# Side-chain swaps in an antibody Fv against Minor tail protein

The target was Minor tail protein: MKFSGDYLYRARVVAYPEGSHHDVDYGGEIHTEPVPGWRPPGWRPEGNYIDIMNTDEFVWPVTNQVYASRTTAKKRADLLESFGATAVVERSSRIEWPEEAAS

The starting Fv, numbered sequentially along each chain, was: VH: QVQLQESGGGLVNLGGSMTLSCVASGFTFSDYDMSWVRQTPEKTLELVAAIDRNGKFTYYPDTLKGRVTISRDNAKKTLYLQMSSLNFEDTALYYCARAYSWHSPMDYWGQGTTVTVSS VL: DIELTQSPPSLPVSLGDQVSISCRSSQSLEFEDLEIQLHWYLQKPGQSPKLVIYKVSNRFSGVPDRFSGSGSGTDFTLKISRVAAEDLGLYFCSQNMGKSWTFGSGTKLEIK

Predicted starting complex, target first:
């Protein structure tokens, strides 16, 4: 996959809604995970969500994706904020490719 | 310490039925989604069934629908698998496994119970 | 129906080698807004499978940093930078995206 622009963008969550996450012990390491069964106020599974996801529980949108377009990253941040998160769009440092194509 | 102990395996007749159990300890069973995964003699892994923590949603592969039932008793911390119309391809080592949420990986697996289908 | 094909099916190695195991899915695992649910398990002889890498690139607790995972779309890789004796066994990738939950065909990592 190649990018034609000088920068990459991502949506980073600054804060999740209070009560939406808790700490879980993964073999002695503590990870912050969504609380099972939590959902944004007023959120309901609509359309064919249950058929596709095979659950009626809310699943947070992905937050670790990198995009070539600021607009795409902004749409992701807006989606996260529509569920109550606080998010920002971040830009990478300038992308630099080596002159030699290494195998 | 997390433990999952399967039982109920053994020799079963072609066309017969079986019920497997998995007893959980060392964690809050009712907080976890559970599944049955089997390993064939060729070492292939296949999901047999999955059930969410409340017993509200289940998943079965299309090839097994109609003859497999997963259930759970959260008060007894026990997961069950009932299969009917057994055939030779059901011969396998059957594991129970847990997941933190419905689309999470299976972070602990039991020791397995062997089912052998014979004529 | 998402099939996972691993390669190679058997991988003979010497201790200390750097190795890579491939898992290719029959369709993209990048499903809309969801995190990619592609995981790696190691089954040592006589044991049940153990989680090694989850969600493409995250090491499970207790897994040494010589293990790493990467990939996107349909192509995923587990890399071990310096194979140790405790790394030998049968590796499976798995996915639980969309319509089905499946496991890869398996890769046996063994001494030459």

Every structure and outcome here came from computational prediction, and none was measured in an assay.

## Round 1: heavy Y100R

Heavy Y100R made no real difference to predicted complex formation. In CDR-H3, the tyrosine had rested against target H22, V24, E33 and P36, hydrogen-bonding to H22 and the P34 backbone. Arginine kept only the V24 contact, while light K99 picked up target N54. The tyrosine's network was apparently less important than it looked. The starting design remained the parent sequence.

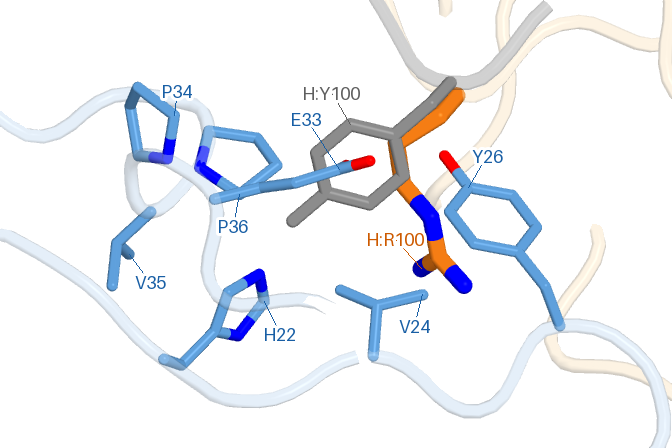
Heavy Y100R, with the old side chain gray, the new one orange, and target H22, V24, Y26, E33, P34 and P36 in blue. Here and below, any dashes link polar atoms that lie close in one sampled model; the text goes by what most predictions agree on, which may be fewer bonds.

## Round 2: light Y54E

The swap was light Y54E, and the predicted outcome for binding was essentially no change. This framework position traded a hydrogen bond to target H31 for a hydrogen bond and packing with target Y26, which heavy D107 also leaned on. The exchange seems to have been about even, and it was not kept.

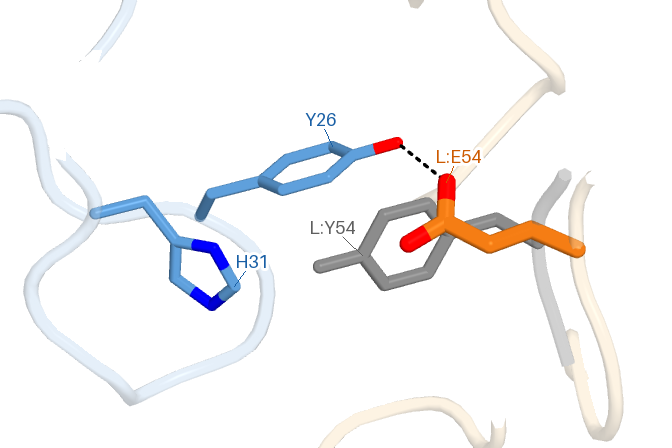
Light Y54E beside target Y26 and H31.

## Round 3: heavy D107Y and light D33Y

Heavy D107Y with light D33Y was predicted to strengthen binding. In CDR-L1, light 33 gave up its salt bridge to target R76, but the new ring lay against target M53, V59, W60 and P61. The residue also hydrogen-bonded to the target's V59 backbone and kept its main-chain bond to V62. In CDR-H3, heavy Y107 settled against target Y26, which the aspartate had only grazed.

Both swaps replaced a carboxylate with an aromatic ring beside largely nonpolar surface, so better burial is a plausible explanation, though their shares could not be separated. Both entered the parent sequence.

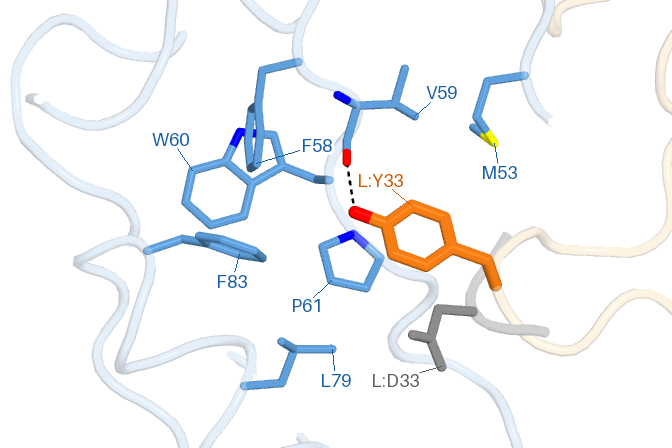
Light D33Y among target M53, F58, V59, W60, P61, L79 and F83.

## Round 4: heavy Y100L and light G98L

Heavy Y100L and light G98L brought a gain in predicted complex formation. Heavy L100 shed the tyrosine's hydrogen bonds and touched only target E33, and light E35 lost a hydrogen bond to target N64. In CDR-L3, however, light L98 packed against target I52, which glycine had scarcely reached. That hydrophobic contact may have outweighed the polar losses, but neither swap was tested alone. Both were carried forward.

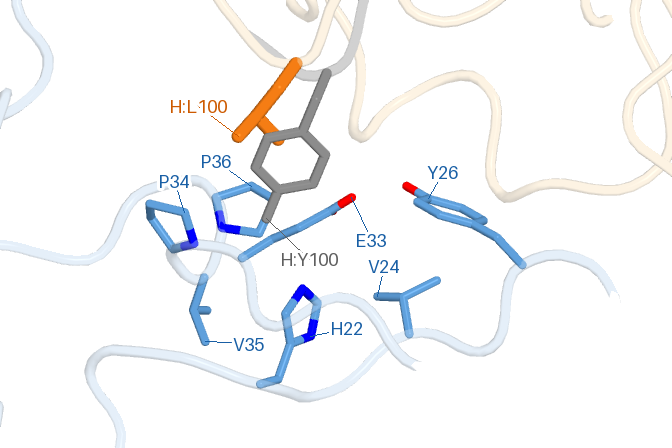
Heavy Y100L with target H22, V24, Y26 and E33 through P36.

## Round 5: heavy D31T and light L34V

The binder received heavy D31T and light L34V, and the outcome was a steep decline in predicted binding. In CDR-H1, threonine lost the aspartate's contact with target P36. Light V34 still reached target M53, but neighbouring light Y33 lost its packing on target W60 and its hydrogen bonds to the V59 and V62 backbones. A beta-branched residue may have disturbed CDR-L1, although the heavy swap could also have contributed. The parent sequence stood.

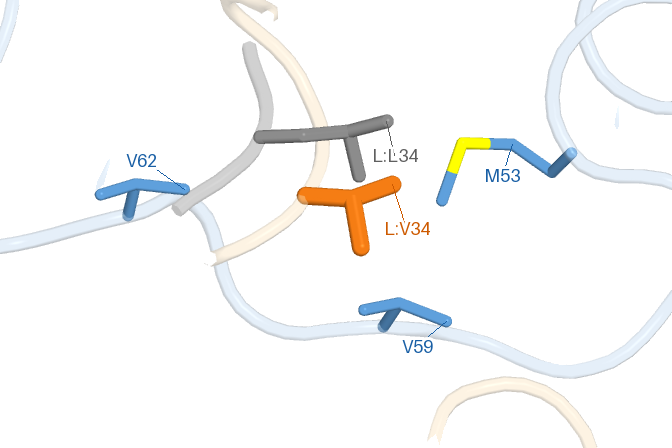
Light L34V near target M53, V59 and V62.

## Round 6: heavy F57D and light E32Q

Heavy F57D with light E32Q was predicted to weaken binding severely. In CDR-H2, heavy F57 had covered target I50, N54, T55 and D56, while light E32 had made a backbone hydrogen bond with target R76. The variant could not be placed reliably on the target, so its contacts were unknown. Replacing a ring with a carboxylate beside acidic target D56 seems the harsher change, but that is only a chemical inference. Neither swap was kept.

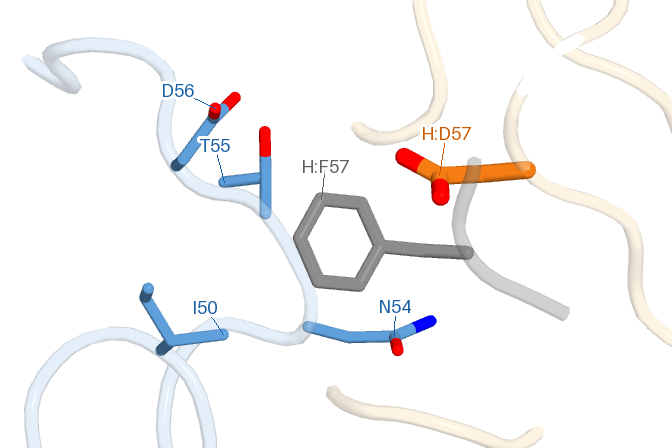
Heavy F57D with target I50, N54, T55 and D56.

## Round 7: heavy L100E and light Y33D

The consequence of heavy L100E and light Y33D was a large loss in predicted complex formation. Restoring light D33 recovered the salt bridge to target R76 but sacrificed the packing on target M53, W60 and P61 and the hydrogen bond to V59. Heavy E100 left target E33 for a hydrogen bond and packing with Y26, perhaps through charge repulsion, and heavy D31 slipped off target P36. The result fitted a preference for uncharged packing at one or both sites. The parent sequence was unchanged.

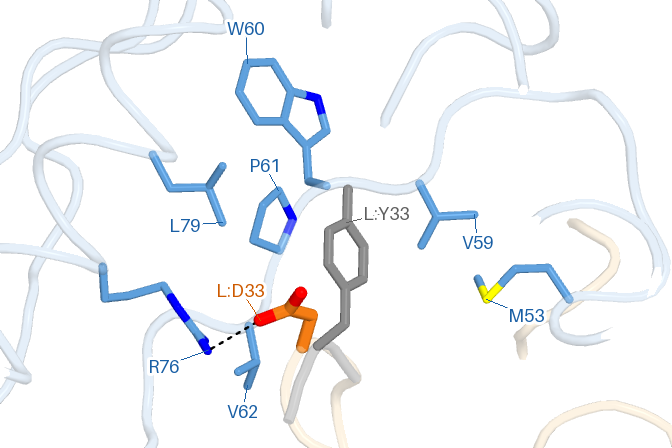
Light Y33D amid target M53, V59 through V62, R76 and L79.

## Round 8: heavy F57L and heavy T58I

The changes were heavy F57L and heavy T58I, and predicted binding fell sharply. Heavy T58 had only brushed target N54, whereas the phenylalanine had spanned target I50 and N54 through D56. Again the modelled complex was too uncertain to read. Together with round 6, this suggested a need for the broad aromatic face, although both rounds carried a second swap. The pair was dropped.

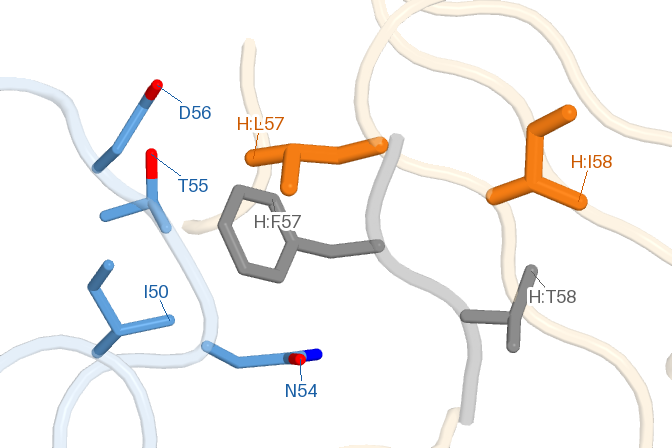
Heavy F57L and heavy T58I beside target I50, N54, T55 and D56.

## Round 9: heavy Y32S and light L34G

Heavy Y32S with light L34G was predicted to weaken binding. Serine lost the tyrosine's faint contacts with target V24 and Y26, and glycine exchanged the leucine's packing on target M53 for a main-chain hydrogen bond with W60. Contacts shifted elsewhere too: light E32 gained a main-chain bond to target V62, heavy L100 moved from target E33 to Y26, and heavy D31 left target P36. The new interactions apparently did not repay the lost packing, and the parent sequence stayed.

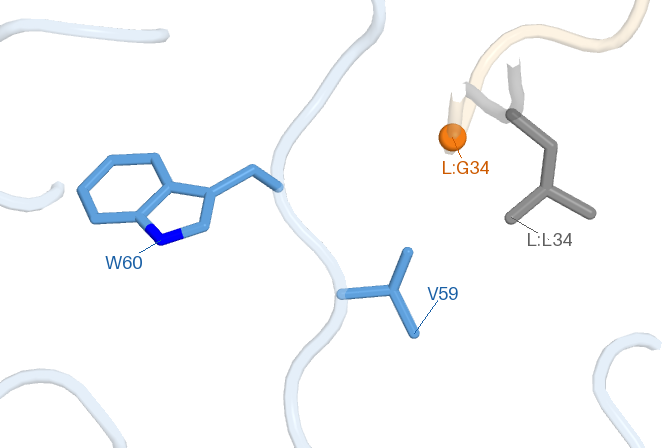
Light L34G near target V59 and W60, with the old binder laid onto the new pose.

## Round 10: heavy D33A

Heavy D33A produced a gain in modelled complex formation. Neither side chain at this CDR-H1 position touched the target consistently, so direct contacts did not explain it. Elsewhere, light F31 gained packing against target I52 and M53. Removing a charge may have helped indirectly, by changing how the Fv sat. The alanine joined the parent sequence.

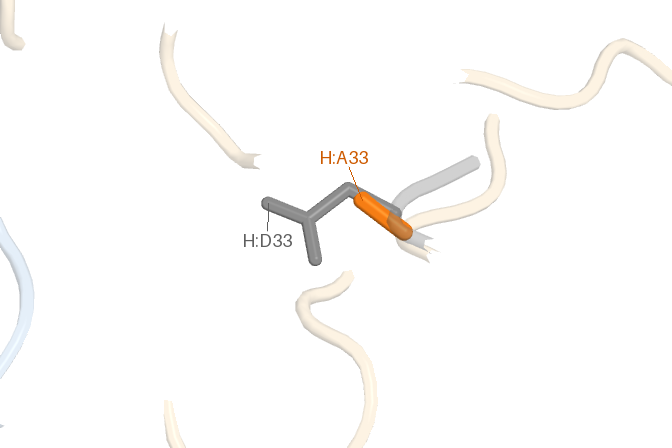
Heavy D33A, with no target residue close enough to be drawn.

## Round 11: heavy D31L and light S61R

The binder took heavy D31L and light S61R, and the predicted outcome was much poorer binding. In CDR-L2, arginine formed a salt bridge with target E29 in place of the serine's hydrogen bonds to E29 and the Y26 backbone. Heavy L31 hardly reached target P36. Heavy H103 and light F31 also lost packing on target M53, and heavy Y108 came off target Y26. The new ion pair evidently could not offset these losses, and neither swap was retained.

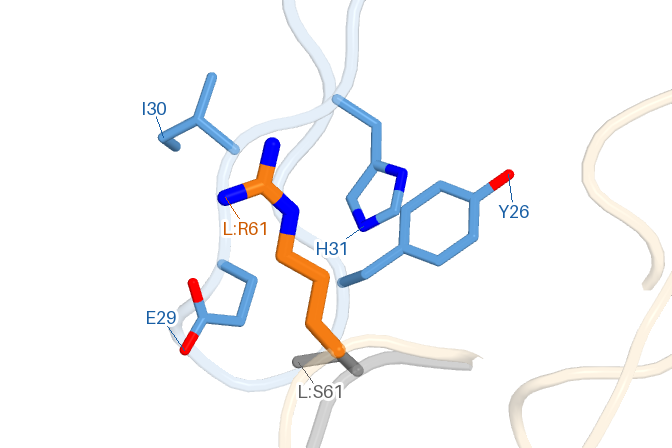
Light S61R beside target Y26, E29, I30 and H31.

## Round 12: light Y33M and light L34V

Light Y33M with light L34V lowered the expected binding strength. Methionine merely grazed target V62, losing the tyrosine's hydrogen bonds and its packing across target M53, V59, W60 and P61. Valine still touched target M53, but light F31 lost target I52 and M53. A flexible hydrophobic chain looked a poor substitute for the ring, although light L34V had also accompanied a disturbed loop in round 5. The parent sequence was kept.

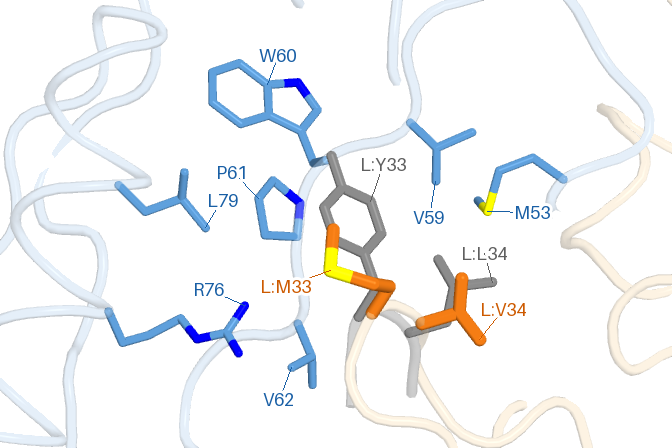
Light Y33M and light L34V with target M53, V59 through V62, R76 and L79.

## Round 13: heavy D31G

Heavy D31G meant a loss for predicted complex formation. The aspartate's packing against target P36 dwindled to a marginal touch, with no other contact changes. This isolated swap suggested that heavy D31 mattered in itself, through that contact or through loop shape, in keeping with the threonine and leucine results. The aspartate stayed.

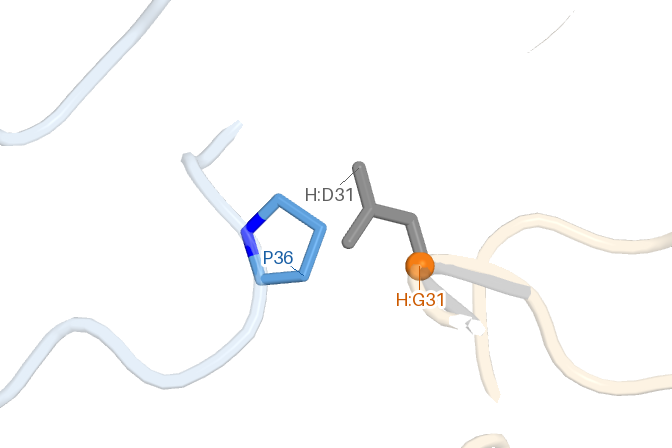
Heavy D31G next to target P36.

## Round 14: heavy Y32Q

The swap was heavy Y32Q, and the predicted outcome for binding was an improvement. The tyrosine had only skimmed target V24, and glutamine made no lasting contact. Heavy L100, however, gained packing on target V24 and Y26, and heavy W102 gained a hydrogen bond to the target N54 backbone. Against that, heavy H103 and Y108 lost packing on target M53 and Y26 respectively, and light S61 lost its hydrogen bond to target E29. Removing the ring may have let CDR-H3 settle more favourably. The glutamine was carried forward.

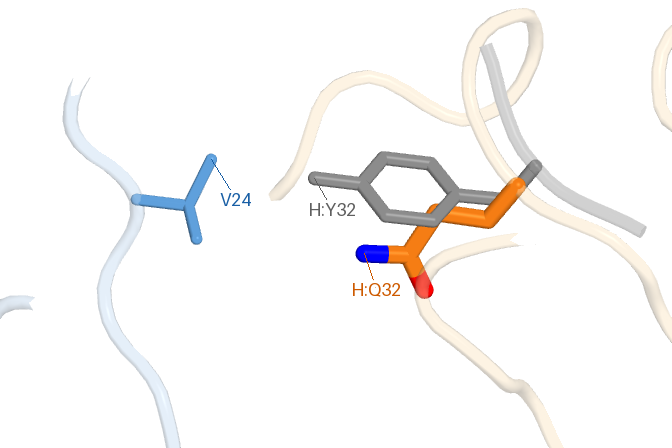
Heavy Y32Q near target V24.

## Round 15: heavy L100R

Heavy L100R was predicted to weaken binding. Arginine still lay against target V24 and Y26, and replaced the leucine's packing on target E33 with a salt bridge. That bridge may not have covered the cost of partly burying a charge. Arginine had matched tyrosine in round 1, but here it was competing with a well-seated leucine in a different background. The leucine remained.

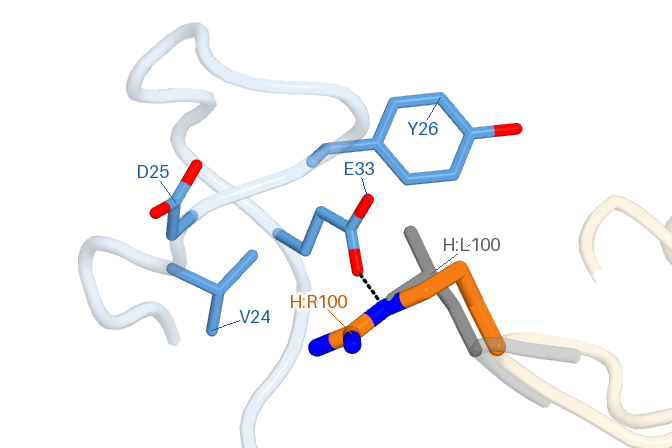
Heavy L100R among target V24, D25, Y26 and E33.

## The best design and what the predictions favoured

The best design came from round 14 and carried heavy Y32Q, D33A, Y100L and D107Y with light D33Y and G98L. Its interface was confidently modelled, and its predicted binding was far better than the starting design's.

Its sequence was: VH: QVQLQESGGGLVNLGGSMTLSCVASGFTFSDQAMSWVRQTPEKTLELVAAIDRNGKFTYYPDTLKGRVTISRDNAKKTLYLQMSSLNFEDTALYYCARALSWHSPMYYWGQGTTVTVSS VL: DIELTQSPPSLPVSLGDQVSISCRSSQSLEFEYLEIQLHWYLQKPGQSPKLVIYKVSNRFSGVPDRFSGSGSGTDFTLKISRVAAEDLGLYFCSQNMLKSWTFGSGTKLEIK

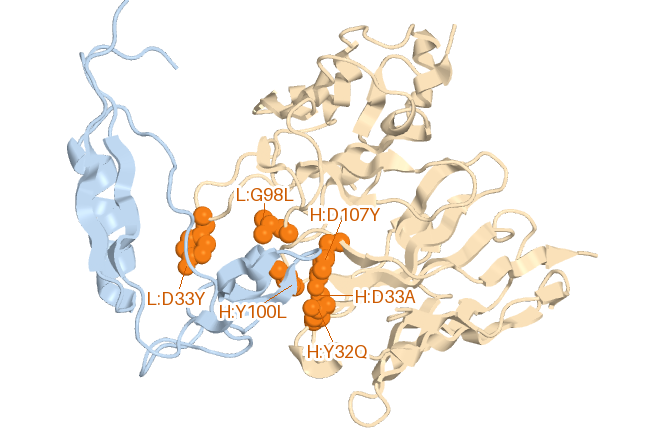
The whole final complex, with the target pale blue, the binder pale orange and the side chains that differ from the start as orange spheres.

The predictions favoured aromatic and aliphatic cover for the target's nonpolar patches. Around target I52, M53 and V59 through V62, that meant tyrosine at light 33, offering both a ring and hydrogen bonding, supported by light F31, L34 and L98. Around target V24 and Y26, it meant leucine at heavy 100 and tyrosine at heavy 107, and over target I50 and N54 through D56, phenylalanine at heavy 57. Most of these preferences rested on paired swaps.

Heavy D31 was best left beside target P36, while its neighbours at heavy 32 and 33 did better as glutamine and alanine, apparently indirectly. Salt bridges from heavy R53, heavy K56 and light K99 to target E57, D56 and D51 respectively were also present, as were hydrogen bonds from heavy W102 and H103 to the target backbone, but those positions were never varied.

The predictions argued against trading packing for a salt bridge, putting acids at heavy 57, heavy 100 or light 33, and shrinking heavy F57 or light L34.